Recognition of a mixed polar and nonpolar surface by a helical minibinder

A surface that mixes exposed backbone, nonpolar side chains and charges poses a problem of compensation: its partner must cover the nonpolar parts while replacing the hydrogen bonds that the polar parts made with water. Such a site, formed from loops, helices and strands of an inosine/xanthosine triphosphatase from Eubacteriales, was the target of a 73-residue minibinder. All structures and changes in binding described here were computed, and none was measured.

Target sequence: MSEVCIEIATKNPSKVKAITEVFKIYFKNVSSKGTEVISGVPDQPINEDVFKGAKNRIEFLKKNLEEHNYDYLVSCEGGLINMYGGWYNVQIVTIENKQGEQTTGISQAYPISEEKIPQIVEKGLAKVLDTAFDGKGGMRVLTQNQRTREDFIKESTLMALSGLLNNKTW

Starting binder sequence: QTQQEYSRFYFAVQDELVAYLKENGASEEAIKEFYRRMQILLIEAYKEHKENGGVDEEELRRRAREIAEDVLR

The predicted pose of the binder on its target:
Amino acid sequence: MSEVCIEIATKNPSKVKAITEVFKIYFKNVSSKGTEVISGVPDQPINEDVFKGAKNRIEFLKKNLEEHNYDYLVSCEGGLINMYGGWYNVQIVTIENKQGEQTTGISQAYPISEEKIPQIVEKGLAKVLDTAFDGKGGMRVLTQNQRTREDFIKESTLMALSGLLNNKTW
Amino acid sequence: QTQQEYSRFYFAVQDELVAYLKENGASEEAIKEFYRRMQILLIEAYKEHKENGGVDEEELRRRAREIAEDVLR
């Protein structure tokens, strides 16, 4: 019964917790550590930059961790998707194992009004939502308490991990 | 011209110009300003494609280069 060690490319406690909880679905004993990283993309990435940011965070960990005693590297990148004339926010999670195999999971997407996009890219989604909903957690309000940002991160992590653990058959 | 085609074009231009900026000693603040202005250009490009079914790639490259030169000054 060996412990599974994961290194997570963020120090955000809620992201670390959400990701770790999903790993505990698959592994009995999990330890996790968050590390502050540089994404090398804009703070509010769009389309390809979202996936690039997630990948860059993994590479940052590989280059900058003193010890390589982890079983998995995990990154999480929130960003905007423009598709078929519509705008959406997603959370993506990229996971790499010790063999260098990578899989990316994508959360469900929620729609964003086109009029809000310039503000979001300038100020960040969290700040725009905080202002619009007086700090009450925008995703929670928008979904009638059915979803939080942590839920989106959990879904993305679940998709990435399920894909990575089954990649030889899929 | 599909959204994916001009999106790939945009990100290739962005990558090229970020490399150019780094090679010419751009500060981290200059690179952040470049990204900010490029994202405005991208938002405009997505709107143009939605309204007109296409984007002028030569004009997009020209404006992107202009932004890169501006942030180096």

The binder met the target with its first two helices. Each mutant was built from and compared with the template, meaning the best design up to that point. Mutations always refer to the binder.

The Y35W/Q39W substitutions sharply reduced predicted affinity. In helix 2, Y35 had hydrogen-bonded to the backbone of target G40 and rested against P42, while Q39 lay against target P42 and V121 and bonded to the backbone of Q44. The mutant could not be placed reliably. Two neighbouring indoles may have crowded the loop, and tryptophan lacks the amide of Q39.

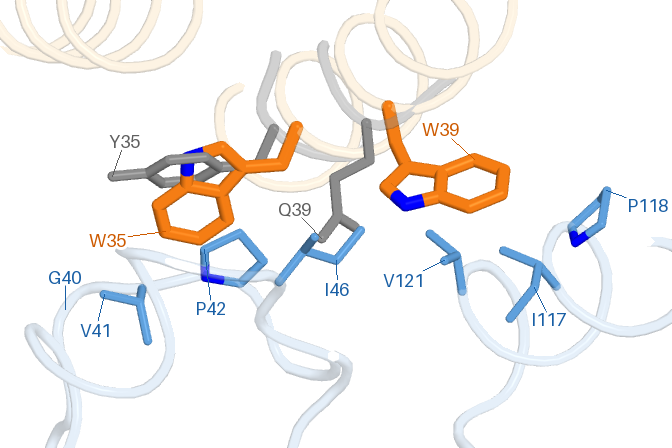
Y35W/Q39W near target G40, V41, P42, I46 and V121, with old side chains in gray, new ones in orange and target residues in blue. The close-ups each come from a single predicted structure, whose polar contacts are dashed; the text counts only contacts that most of the models share.

Q3H/F11N amounted to a severe downgrade in modelled binding. In helix 1, Q3 had hydrogen-bonded to target N82 and the backbone of N82 and Y84, and F11 had covered target N47, E48 and D49. No dependable complex emerged. A small amide would poorly replace a phenyl ring, although the effects of the two mutations could not be separated.

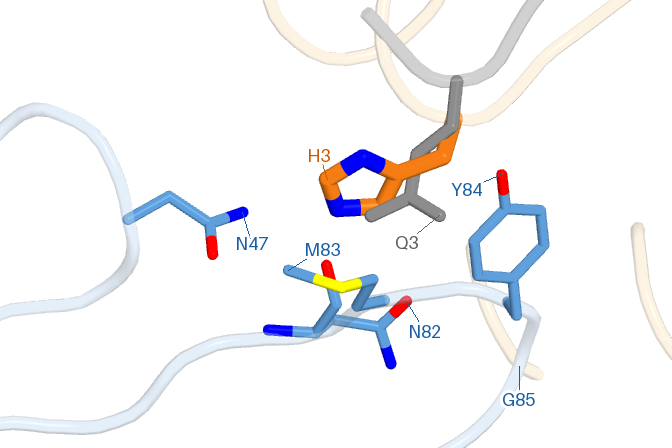
Q3H beside target N47, N82, M83 and Y84.

Carrying Y35W/I40L, the computed complex appeared more stable than the template. W35 gave up the tyrosine's hydrogen bond but spread across target G40, V41 and P42, a stretch plausibly suited to a broad, flat ring. L40 grazed target P118 and E122, where I40 had made no lasting contact. Binder R36 also gained a salt bridge to E122, and binder I43 reached P118. This mutant became the template, and its tolerance of W35 pointed to Q39W as the likelier cause of the earlier loss.

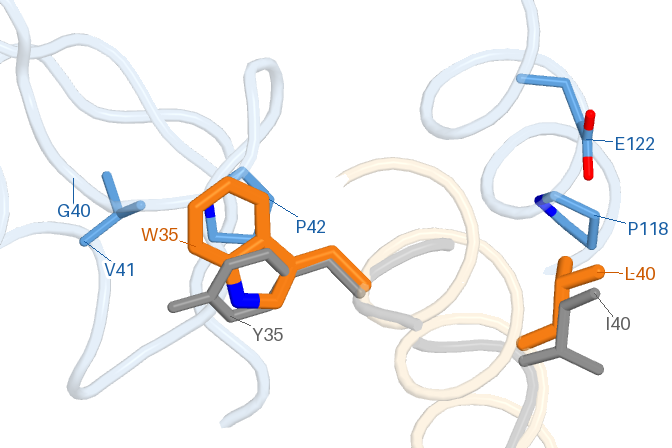
Y35W/I40L with target G40, V41, P42, P118 and E122.

When the binder was altered by W35H/K47Y, its predicted grip loosened greatly. W35 had spanned the target's G40–P42 loop, whereas K47, further along helix 2, had only brushed target E114. The mutant's position was uncertain, but the smaller, more polar imidazole would be expected to cover less of the loop.

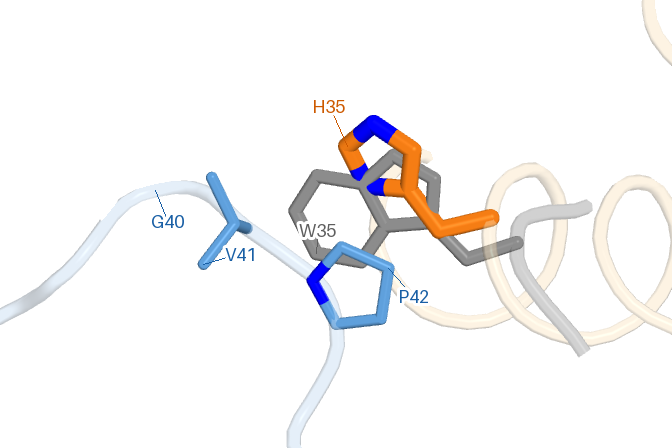
W35H at target G40, V41 and P42.

Q3T/W35L was predicted to bind far more loosely than the template. T3 lost the glutamine's hydrogen bonds and scarcely reached target N82, and L35 retained only P42 of the loop. Binder K50 also ceased to lie against target G85. Both replacements were probably too small to reach the old partners.

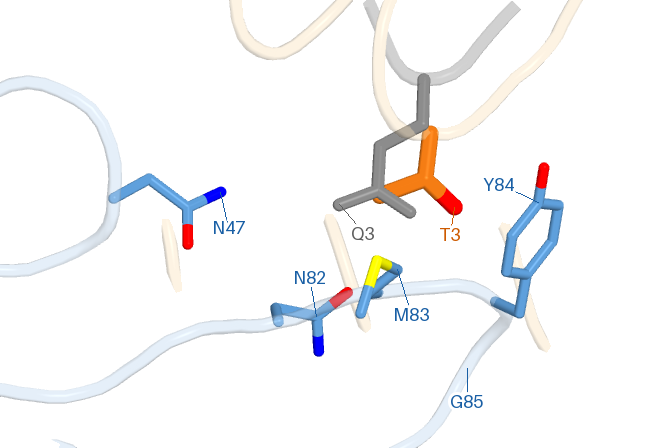
Q3T beside target N82, M83, Y84 and G85.

D15V/R36K yielded a binder expected to grip much less firmly. D15 in helix 1 had formed a salt bridge with target K52, and R36 in helix 2 another with target E122. Both disappeared, as did the contact of binder I43 with target P118. Valine cannot pair with a charge, and lysine, though still positive, only skimmed target V121 and E122, perhaps for want of arginine's reach and broad guanidinium group.

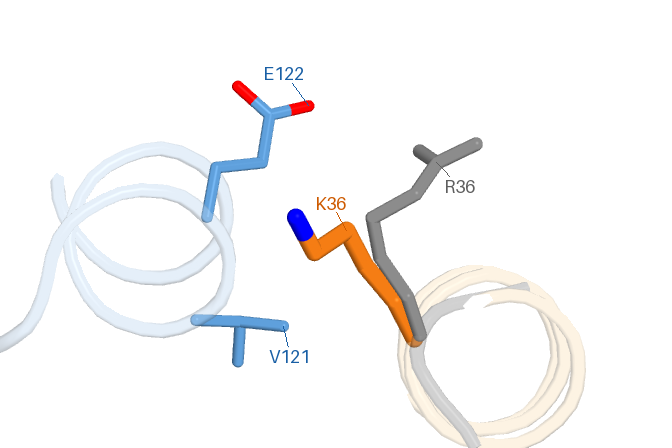
R36K near target V121 and E122.

The Q14N/K47S substitutions reduced predicted affinity. Q14 in helix 1 had hydrogen-bonded to target D49, whereas N14, one methylene shorter, found no stable partner. S47 was as marginal to target E114 as the lysine had been, so the lost hydrogen bond was the more plausible explanation.

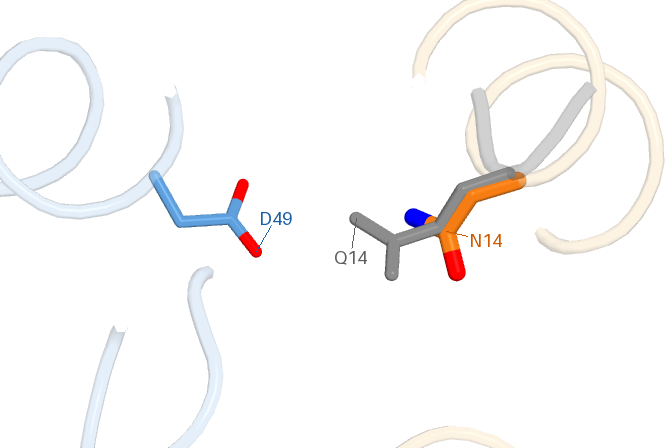
Q14N opposite target D49.

Q3A/W35Y represented a large downgrade in computed binding. Alanine removed the hydrogen bonds at position 3, and the restored tyrosine touched only target P42, without recovering its original bond to G40. Binder K50 again lost its close fit to target G85. Aromatic character alone did not reproduce the indole's coverage.

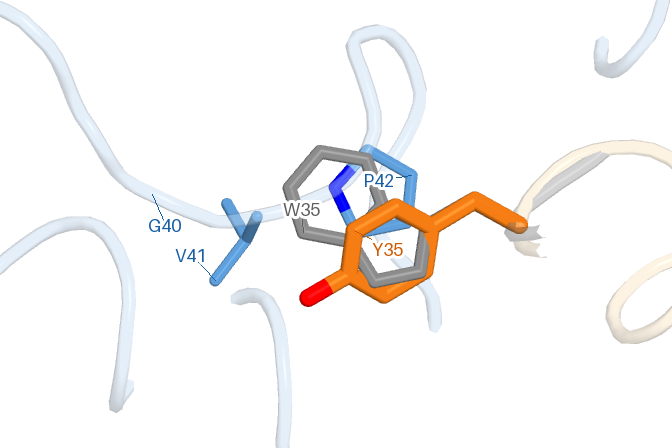
W35Y at target G40, V41 and P42.

With S7N/W35L, the modelled complex appeared much less stable than the template. N7 in helix 1 formed a hydrogen bond to target N47, which serine had hardly touched. However, L35 again met only target P42, while binder R36 lost its salt bridge to E122 and binder I43 its contact with P118. These losses along helix 2 presumably outweighed the new bond.

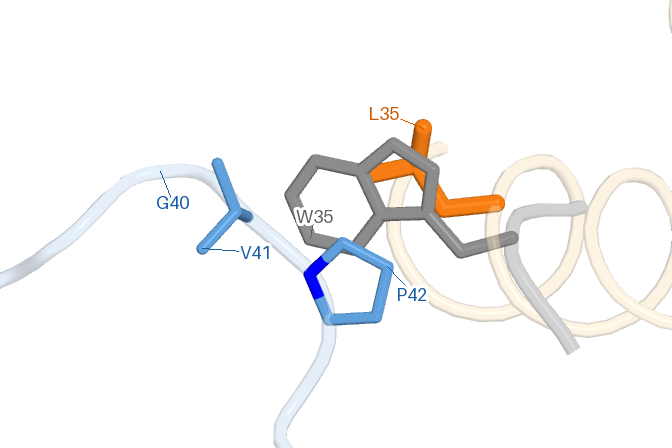
W35L at target G40, V41 and P42.

The binder was next altered by K50R/A64G, and its predicted grip tightened. R50 in helix 2 preserved the lysine's salt bridge to target E114 and hydrogen bond to the G85 backbone, though it no longer nestled against G85. Position 64, in helix 3, had no regular target contact before or after. The contacts did not explain the gain, and both mutations entered the template.

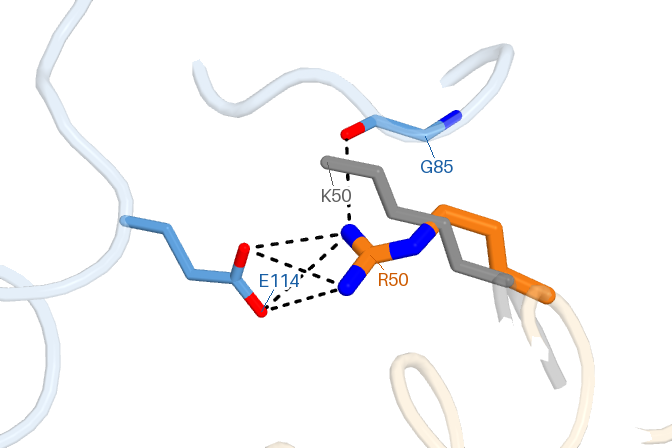
K50R with target G85 and E114.

F11L/L40W was judged, by prediction, far looser than the template. F11 had lain over target N47, E48 and D49, and L40 against target P118. The mutant had no trustworthy binding geometry. Leucine may have supplied too little surface at position 11, or tryptophan too much bulk at position 40.

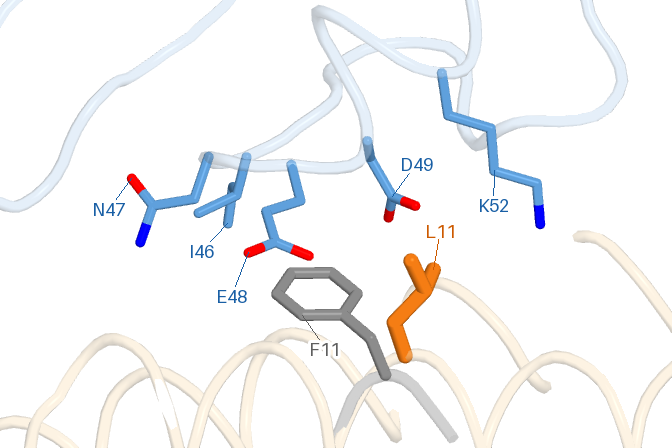
F11L near target N47, E48 and D49.

Q3H/K32Q gave a binder predicted to grip about as firmly as the template. H3 hydrogen-bonded to target N82 in place of the glutamine's bond to that residue's backbone. Q32, unlike the disengaged lysine, lay against target P42 and D43 and bonded to D43 and the backbone of V41 and D43. Binder L40 also reached target E122. The additions may have been offset by desolvation or by the change at position 3, and the template was retained.

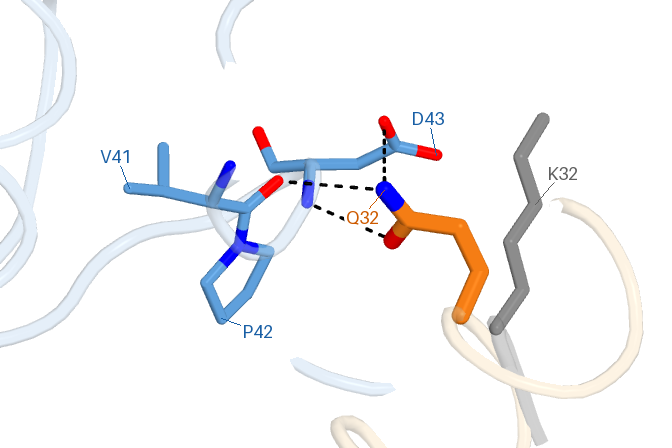
K32Q beside target V41, P42 and D43.

The Y6L/S7D substitutions enhanced predicted affinity. D7 hydrogen-bonded to target N47, which the serine had not consistently engaged, while position 6 stayed clear of the target. A carboxylate is a good acceptor for an asparagine amide, and N7 had reached the same partner, but an indirect contribution from L6 could not be excluded. Both mutations were carried forward.

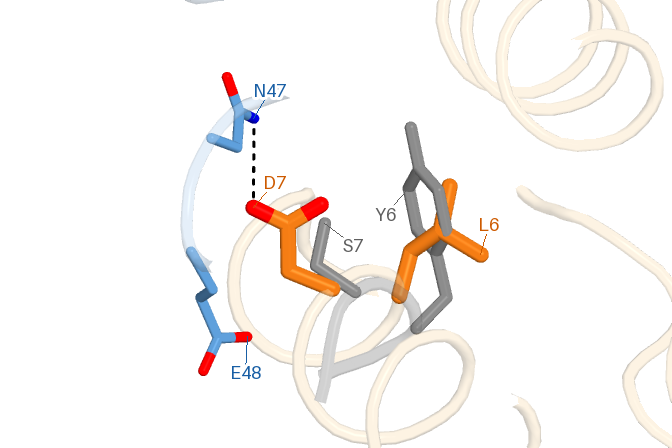
Y6L/S7D near target N47 and E48.

F11L/D15W proved a steep downgrade in modelled binding. L11 kept target E48 but left N47 and D49, and W15 traded the salt bridge for surface contact with target V41 and K52. Binder D7 lost its bond to N47, although binder K47 settled against target E114. The added bulk apparently could not replace the ring at position 11 and the charge at position 15.

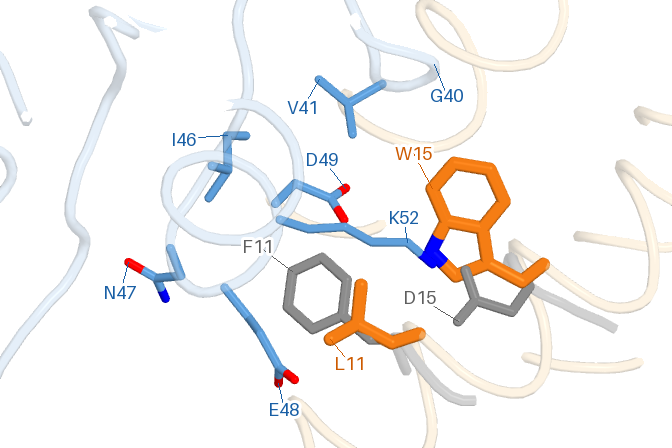
F11L/D15W with target V41, N47, E48, D49 and K52.

Carrying Q3H/W35T, the computed complex appeared less stable than the template. H3 kept a hydrogen bond to target N82 but lost the one to its backbone, and T35 touched only target P42. Binder R36 slipped from target E122, and binder D15 approached the like charge of target E48. Since Q3H had been tolerated alongside K32Q, reduced coverage of the loop was the likelier cause.

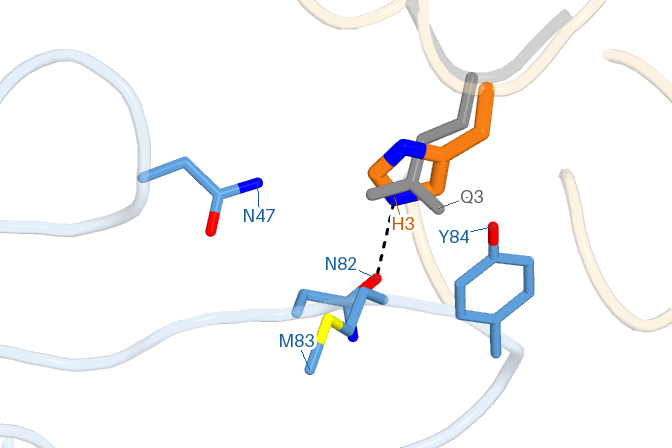
Q3H beside target N47, N82, M83 and Y84.

The best design overall was therefore the template carrying Y6L/S7D/Y35W/I40L/K50R/A64G. Its predicted binding was far better than that of the starting binder, and its interface was modelled with confidence.

Final binder sequence: QTQQELDRFYFAVQDELVAYLKENGASEEAIKEFWRRMQLLLIEAYKEHRENGGVDEEELRRRGREIAEDVLR

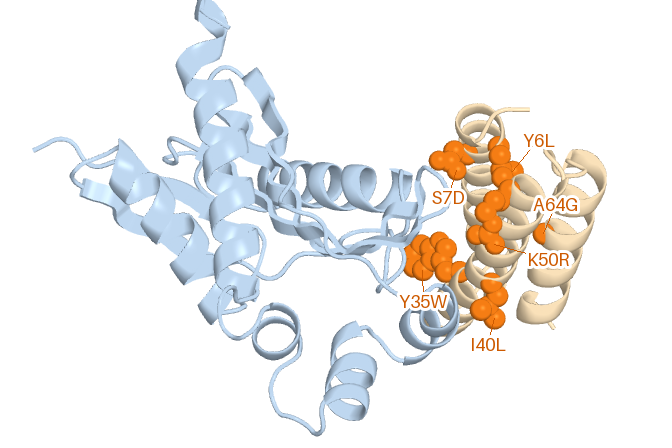
The final complex, with the target in pale blue, the binder in pale orange and the side chains that differ from the start as orange spheres.

The predictions favored a nonpolar centre on helix 2, with tryptophan at position 35 over the target's G40–P42 loop, L40 against P118, L42 against I46, and I43 among W87, I117, P118 and V121. Binder Q39 and Y46 combined surface contact with hydrogen bonds to the target's Q44 backbone and N47, respectively. Arginines at 36 and 50 faced target E122 and E114. On helix 1, the favored arrangement placed phenylalanine at 11 over target N47–D49, aspartate at 15 opposite K52, and hydrogen-bonding side chains of sufficient reach at 3, 7 and 14 for N82, N47 and D49.

The predictions disfavored mutants with a smaller residue in place of W35 or F11, tryptophan at 39 or 40, a shortened side chain at 3, 14 or 36, or no charge at 15. Because mutations were tested in pairs, these preferences remained inferences, and the roles of L42, I43 and Y46 rested on their modelled contacts alone.